# Mutating an antibody Fv against Bacteroides PRTRC system protein C

The target was PRTRC system protein C from Bacteroides: MALECTNLERVFKYKDTILSDPNPALSADEVLLFYSNHYPELTTSSIKSEISEEGKMVFTFQTTIGTKG

The starting Fv, numbered sequentially along each chain, was: VH: EVQLVESGGDLVKPGGSLKLSCAASGFTFSEYWMSWVRQTPDKRLEWVATIIYPRGFTYYPDTVKGRFTISRDNAKNTLYLQMSSLKSEDTAMYYCTRDVFGGPPGKGGTSYWGQGTSVTVSS VL: NIMMTQSPSSLAVSAGEKVTMNCKSSQSNLLKDNVKDLLAWYQQKPGQSPKLLIYWASTRASGVPDRFTGSGSGTDFTLTISSVQTEDLAVYYCHQLTFSMQRTFGGGTKLEIK

Predicted complex (target, then binder):
């Protein structure tokens, strides 16, 4: 069940912004690194993943600054 | 002062192998995305390989994928390009570059190129 | 394969004239919710390695004179030199990072000074 459902639609978030998926063939880590060209602080960030109520895979890019304040 | 110095270019026969090196200095080598770019005799620039920080992902165009391998030794501040199954089309000046895309926070939009090392693939 | 096409392939102008050269990508380089195109312009003077002029389509690299201006978005990009100087004799290349983490260069525009 779980592994065979890995083709869920993906949503990327950073702060309050939904980011476009640049290429579905990229892993979430690669998408993070692609976006580090737009948001340089992302190079040291982490990825939180969860499944939304709509059945989408949601990847949230988290910087350490925002979680420790 | 940032310096990139390529070496290892040579004349080789088709089907041969060659390993290029690039000695880096003047910056924190391990934190940058590094690339190899070649300039063919007709002056076209062609990207050949990139190795990314962090995680060490590597990327290649289809023209060299499976034949070329980019690697780095952060302890020696050295970038490498292992080339195999060489073809006449691989004849070019090979540049080591600090990629304009990627790098530590605040370092985007900088680019440095070495002087190049010449590779000739000919019978 | 994403291709970049530059035009013209060469041109010659007198010092002080305005020069415009174009770069076209076969696929859009713009994310709809993102304002930066990952596109750069390089200058290669005779006998030298390429030097960065413009990144993010329109941002001048450090030390680049104001006469160099990058513009455009998506598939169509322009490099403009507002008043050409004799030291601007070079080949100019556009360069992009694609959505598949590939890098492409345009074929170059050779600028000569009459």
């Amino acid at each position: 069940m779980a592994l065979e459902c890995t083709n869920l639609e993906r949503v990327f978030k950073y702060k309050d912004t939904i980011l476009s998926d640049p290429n579905p063939a990229l892993s979430a880590d690669e998408v993070l690194l692609f976006y580090s060209n737009h948001y340089p602080e992302l190079t040291t960030s982490s990825i939180k993943s969860e499944i939304s109520e709509e059945g989408k895979m949601v990847f949230t890019f988290q910087t350490t600054i925002g979680t420790k304040g | 002062e940032v310096q990139l110095v390529e070496s290892g270019g040579d004349l080789v026969k088709p089907g041969g192998s060659l390993k290029l090196s690039c000695a880096a200095s003047g910056f924190t080598f391990s934190e940058y995305w590094m690339s190899w770019v070649r300039q063919t005799p007709d002056k076209r620039l062609e990207w050949v390989a990139t190795i990314i920080y962090p995680r060490g992902f590597t990327y290649y165009p289809d023209t060299v994928k499976g034949r070329f391998t980019i690697s780095r030794d952060n302890a020696k501040n050295t970038l490498y390009l292992q080339m195999s199954s060489l073809k006449s089309e691989d004849t070019a000046m090979y540049y080591c570059t600090r990629d304009v895309f990627g790098g530590p926070p605040g370092k985007g939009g900088t680019s440095y190129w070495g002087q190049g090392t010449s590779v000739t693939v000919s019978s | 394969n994403i291709m970049m096409t530059q035009s013209p392939s060469s041109l010659a102008v007198s010092a002080g004239e305005k020069v415009t050269m174009n770069c076209k990508s076969s696929q859009s380089n713009l994310l709809k919710d993102n304002v930066k195109d990952l596109l750069a312009w390089y200058q290669q003077k005779p006998g030298q390695s390429p030097k960065l002029l413009i990144y993010w389509a329109s941002t001048r690299a450090s030390g680049v004179p104001d006469r160099f201006t990058g513009s455009g978005s998506g598939t169509d990009f322009t490099l403009t030199i507002s008043s050409v100087q004799t030291e601007d004799l070079a080949v100019y290349y556009c360069h992009q990072l694609t959505f598949s983490m590939q890098r492409t260069f345009g074929g170059g525009t050779k600028l000569e000074i009459k």

Every structure and binding outcome here was computed, and nothing was measured.

## Round 1: VH F57Y

Predicted affinity after VH F57Y improved. In CDR-H2, Phe57 lay against the target's helical Asp29, Glu30 and Leu33, and tyrosine kept those contacts, while VH Phe101 picked up target Asn37. A hydroxyl may suit that partly polar surface, though the contacts didn't settle the reason. Tyr57 was carried forward.

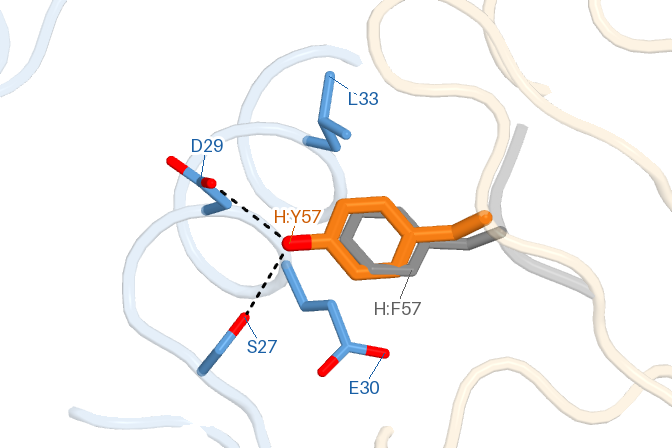
VH F57Y beside target Ser27, Asp29, Glu30 and Leu33, with the old side chain gray, the new one orange and target residues blue. Dashes in these pictures mark polar contacts in a single prediction; the text goes by what most predictions agree on, which may be fewer bonds.

## Round 2: VH R55Y

For the VH R55Y variant, predicted binding strength shrank sharply. Arg55, also in CDR-H2, had formed a salt bridge with target Asp29. Tyrosine has no positive charge to offer, which probably explains why no reliable complex emerged.

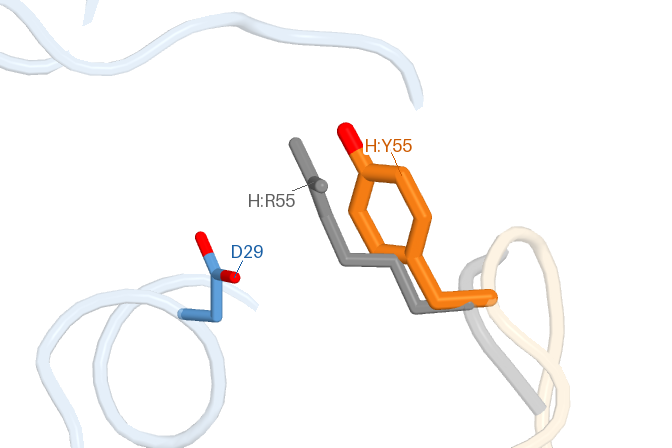
VH R55Y laid onto the earlier pose, near target Asp29.

## Round 3: VH G108Y

With VH G108Y present, the binder's modelled hold tightened. Gly108 in CDR-H3 had made no lasting contact. Tyrosine rested against target Asn37 and Pro40 and hydrogen-bonded to both the side chain and backbone of Asn37, while VH Pro105 gained target Glu41. A ring with a polar tip apparently put unused space to work. This became the best design so far.

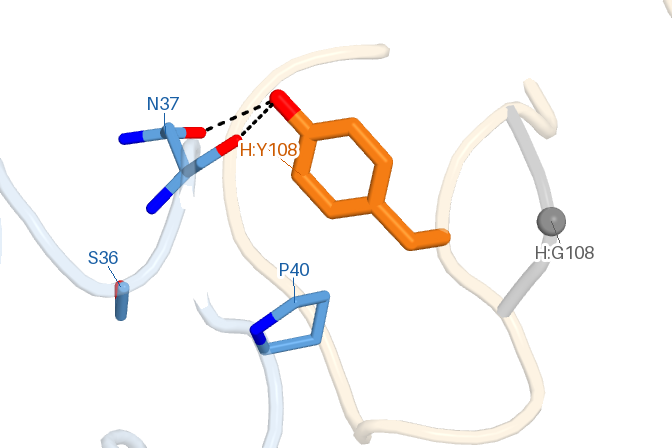
VH G108Y with target Ser36, Asn37 and Pro40.

## Round 4: VL V35L

What VL V35L did, basically, was greatly reduce predicted binding. Val35 in CDR-L1 had no regular target partner, yet with leucine the Fv couldn't be placed convincingly. Contacts don't explain this; perhaps the loop's shape depends on a beta-branched residue.

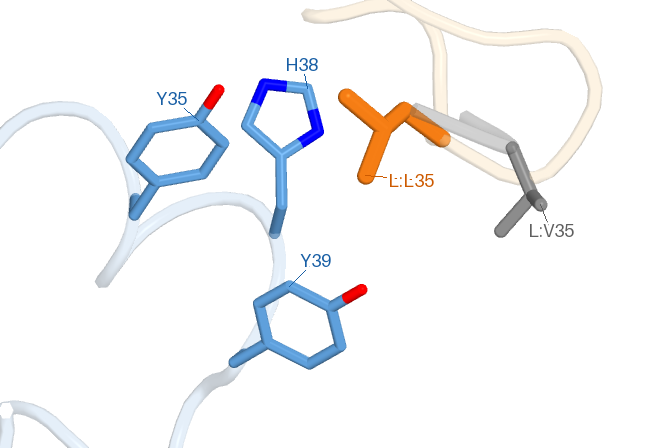
VL V35L near target Tyr35, His38 and Tyr39.

## Round 5: VL V35L and M101L

The effect of VL V35L with M101L was that predicted binding got much weaker. Met101 in CDR-L3 had nestled against target Leu26 and Phe34, but this variant had no dependable pose. Since V35L had done that alone, we couldn't judge M101L here.

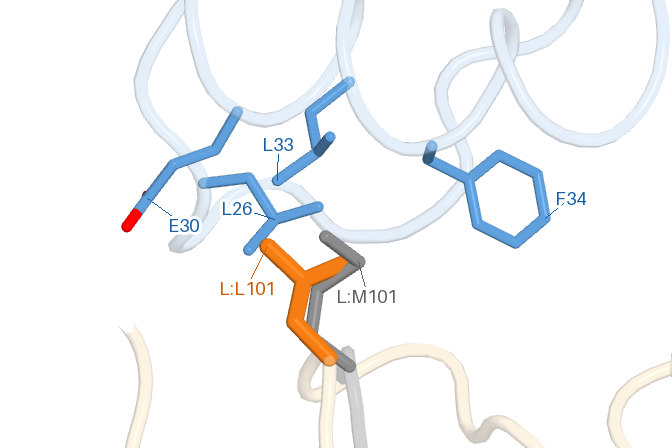
VL M101L with target Leu26, Glu30, Leu33 and Phe34.

## Round 6: VH P54D

For the VH P54D variant, the interface was predicted to bind far worse. Pro54 in CDR-H2 had leaned on target Leu33, and aspartate lost that contact. CDR-H3 adjusted too: Pro105 traded target Glu41 for Thr43, Phe101 left Asn37, and Tyr108 bonded to the Ser36 backbone. Presumably a negative charge was a poor substitute for a rigid, nonpolar ring beside leucine.

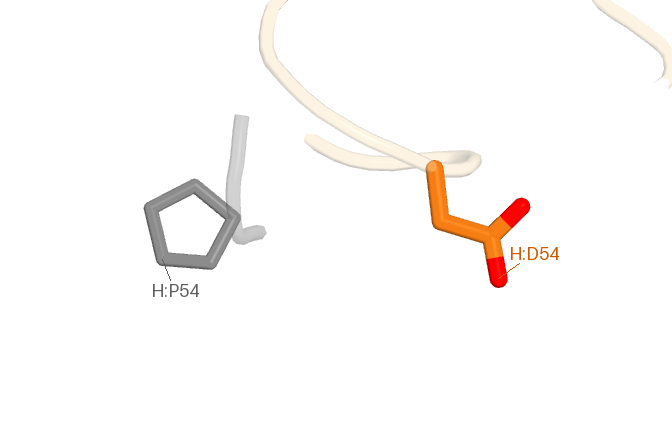
VH P54D, with the old binder laid onto the new pose and no target residue close enough to draw.

## Round 7: VL K32P

Computed affinity after VL K32P fell steeply. Lys32 in CDR-L1 had only grazed target Ser20, yet proline left the binding mode unresolved. So faint a contact hardly explains that, but proline restricts the backbone and may have distorted the loop.

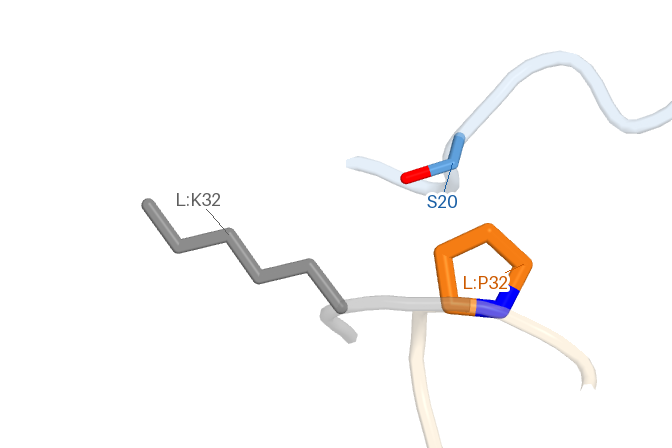
VL K32P near target Ser20.

## Round 8: VL M101L

For VL M101L alone, modelled binding strength dropped a long way. Leucine kept target Phe34 but touched Glu30 instead of Leu26. VL Leu31 moved from target Ser20 toward Phe34, while VH Phe101 lost its contact with target Asn37 and VH Tyr108 lost its bond to that side chain. Methionine's longer, flexible chain seems to fit this hydrophobic patch better.

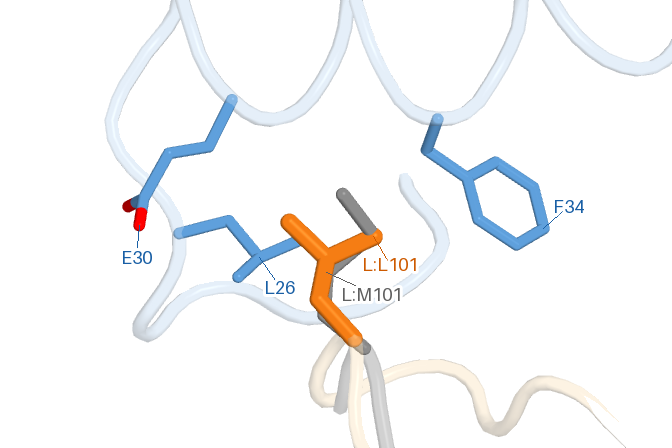
VL M101L with target Leu26, Glu30 and Phe34.

## Round 9: VH G102A

Once VH G102A was present, the predicted hold loosened drastically, with no credible pose. Gly102 in CDR-H3 had hydrogen-bonded through its backbone to target Asn37. Alanine has the same backbone atoms, so its methyl probably crowded the site or disfavored the necessary turn.

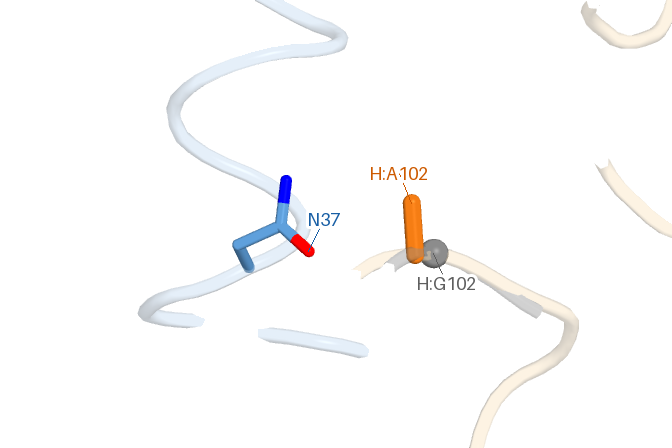
VH G102A laid onto the earlier pose, beside target Asn37.

## Round 10: VL T98D

What VL T98D did, basically, was leave predicted binding about where it was. Threonine and aspartate at this CDR-L3 position both just brushed target Phe34, though VL Met101 gained target Leu33. The position seemed peripheral enough to tolerate a charge. We kept Thr98.

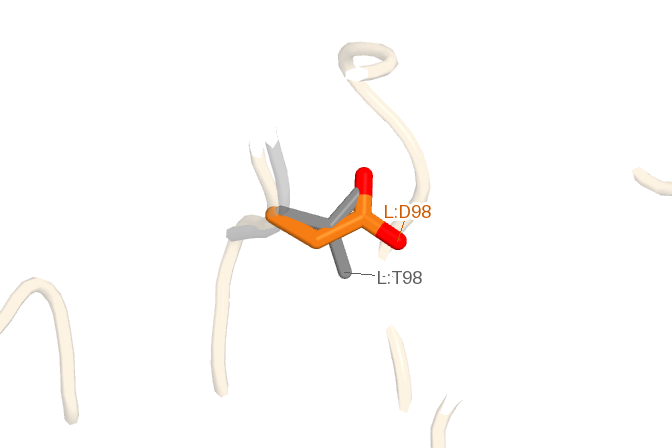
VL T98D, with no target residue close enough to draw.

## Round 11: VH F101W and VL V35L

The predicted effect of VH F101W with VL V35L was that binding got far weaker. Phe101 in CDR-H3 had touched target Asn37, whereas Val35 had no consistent partner. No trustworthy complex appeared, but V35L alone could account for that, leaving tryptophan's effect unknown.

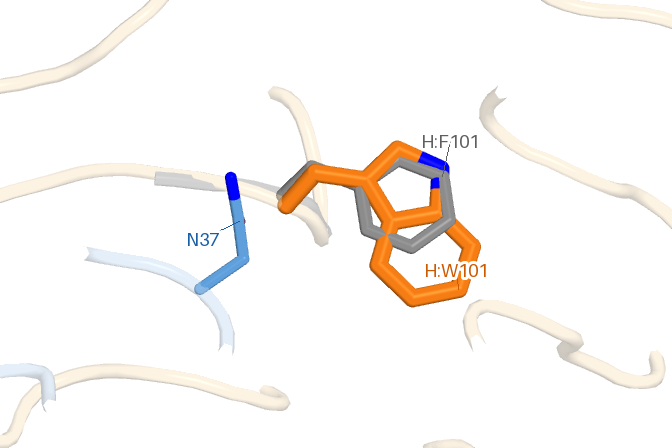
VH F101W laid onto the earlier pose, near target Asn37.

## Round 12: VL N34V and S100Y

With VL N34V and S100Y, the modelled interface bound much worse, and its geometry became uncertain. Asn34 in CDR-L1 had sat against target His38, and Ser100 in CDR-L3 had skimmed target Asn23. Lost polarity or added bulk could be responsible, and this round couldn't separate them.

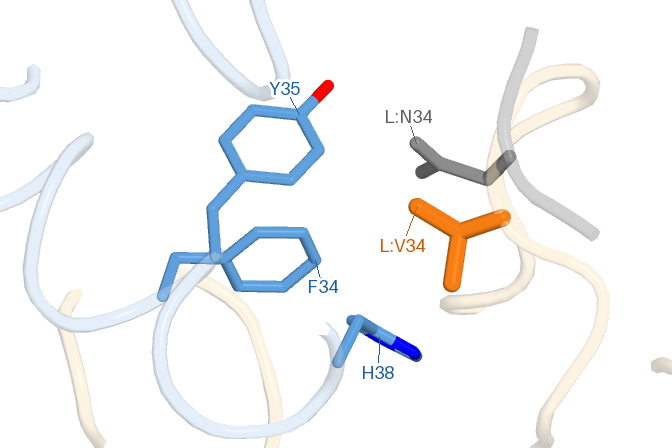
VL N34V near target Phe34, Tyr35 and His38.

## Round 13: VH R55M

Predicted affinity after VH R55M was greatly reduced, again without a reliable pose. Methionine is long and flexible like arginine, but cannot form the salt bridge to target Asp29. Together with R55Y, this suggested that the charge mattered.

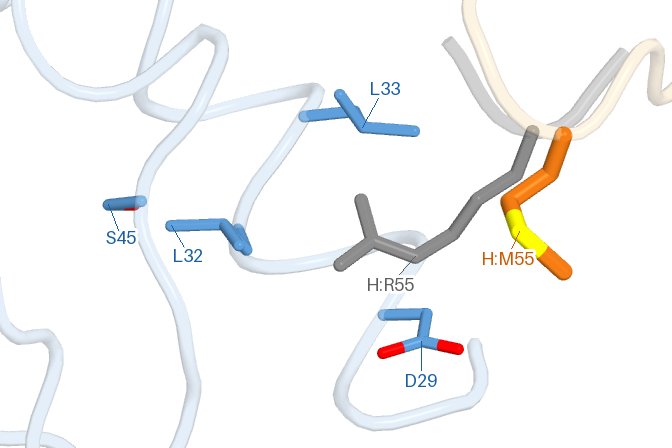
VH R55M laid onto the earlier pose, near target Asp29, Leu32, Leu33 and Ser45.

## Round 14: VH Y59S

For the VH Y59S variant, computed binding strength shrank severely. Tyr59 in CDR-H2 had both lain against target Glu30 and hydrogen-bonded to it. Serine did neither, probably because its hydroxyl couldn't reach. The pose shifted: VH Tyr57 gave up a bond to target Asp29 and met Asn23, Ala25 and Leu26, while VH Ile52 and Tyr53 left target Leu33 and Thr43, respectively.

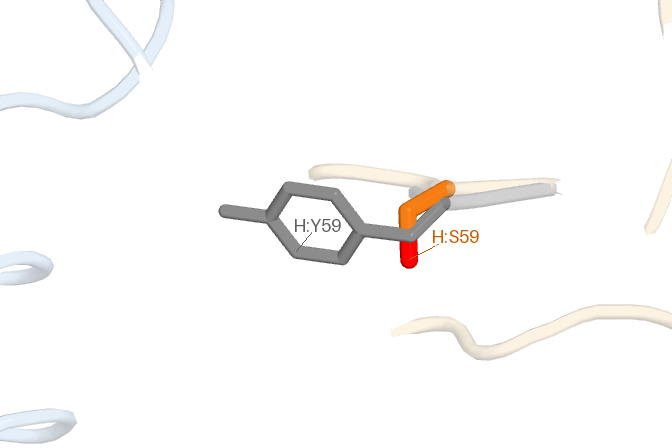
VH Y59S, with the old binder laid onto the new pose and no target residue close enough to draw.

## Round 15: VH F101W and P105A

With VH F101W and P105A together in CDR-H3, the predicted hold tightened. Tryptophan kept phenylalanine's contact with target Asn37, and alanine kept target Pro40 but let go of Glu41. VH Tyr53 lost target Thr43, and VH Tyr57 lost its bond to target Asp29. Those changes don't explain the gain. A broader ring or a freer loop might, but neither mutation was tested alone. Both joined the best design so far.

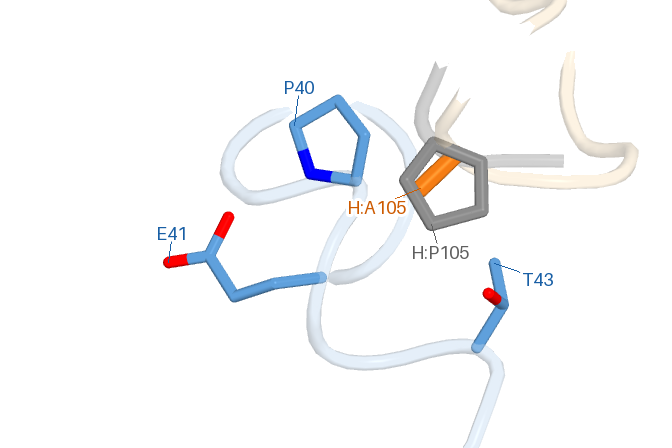
VH P105A with target Pro40, Glu41 and Thr43.

## Round 16: VL V35L and T98D

What VL V35L with T98D did was cut predicted binding heavily, leaving no convincing pose. Val35 had lacked a stable contact, and Thr98 had only brushed target Phe34. T98D had been roughly neutral earlier, so V35L was the likelier cause, and both were dropped.

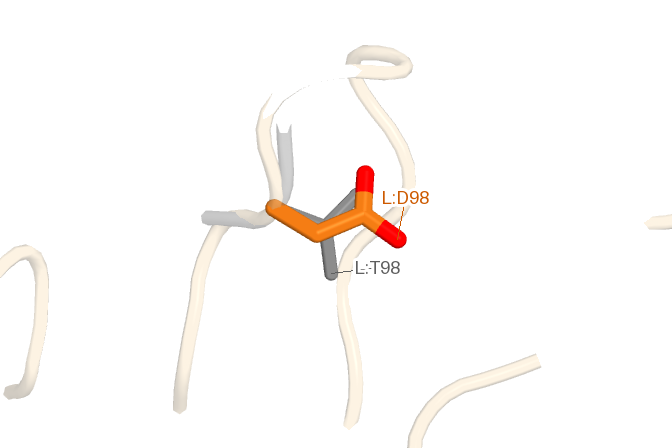
VL T98D laid onto the earlier pose, with no target residue close enough to draw.

## What this target wants from a binder

The best design overall came from round 15, carrying VH F57Y, F101W, P105A and G108Y with VL unchanged: VH: EVQLVESGGDLVKPGGSLKLSCAASGFTFSEYWMSWVRQTPDKRLEWVATIIYPRGYTYYPDTVKGRFTISRDNAKNTLYLQMSSLKSEDTAMYYCTRDVWGGPAGKYGTSYWGQGTSVTVSS VL: NIMMTQSPSSLAVSAGEKVTMNCKSSQSNLLKDNVKDLLAWYQQKPGQSPKLLIYWASTRASGVPDRFTGSGSGTDFTLTISSVQTEDLAVYYCHQLTFSMQRTFGGGTKLEIK

It was predicted to bind far better than the start, with moderate confidence in the interface.

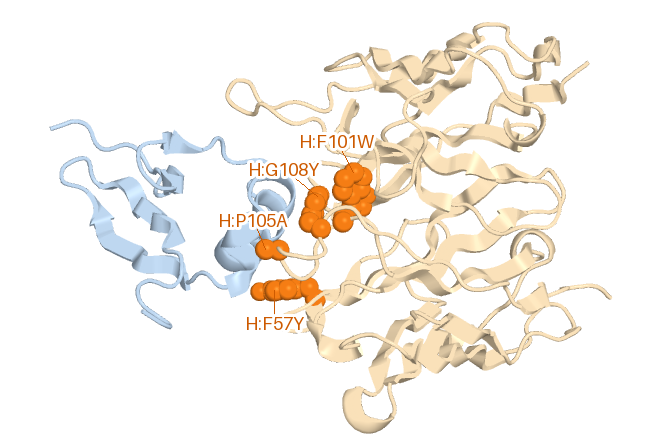
The final complex, with the target pale blue, the binder pale orange and side chains that differ from the start as orange spheres.

So what did the predictions favor? At the target's acidic patch, they favored positive VH Arg55 for Asp29 and the long reach of VH Tyr59 for Glu30. Alongside sat VH Tyr57, which finally bonded to target Ser27. Target Leu33 took nonpolar cover from VH Trp33, Ile52 and Pro54, and target Phe34 from VL Leu38, Phe99 and flexible Met101.

Around target Asn37 and Pro40, they favored aromatic rings and hydrogen bonds, supplied by VH Tyr108 and VL Trp56, with room for the backbone of VH Gly102. VH Trp101 and Ala105 were supported only as a pair. VL Asn34 and Lys36 gave target His38 polar neighbors.

The predictions argued against neutralizing VH Arg55, shortening VH Tyr59, enlarging VH Gly102, putting aspartate at VH 54 or swapping VL Met101 for leucine. They also warned against leucine at VL 35 and proline at VL 32, where residues with little target contact may still have shaped the loop.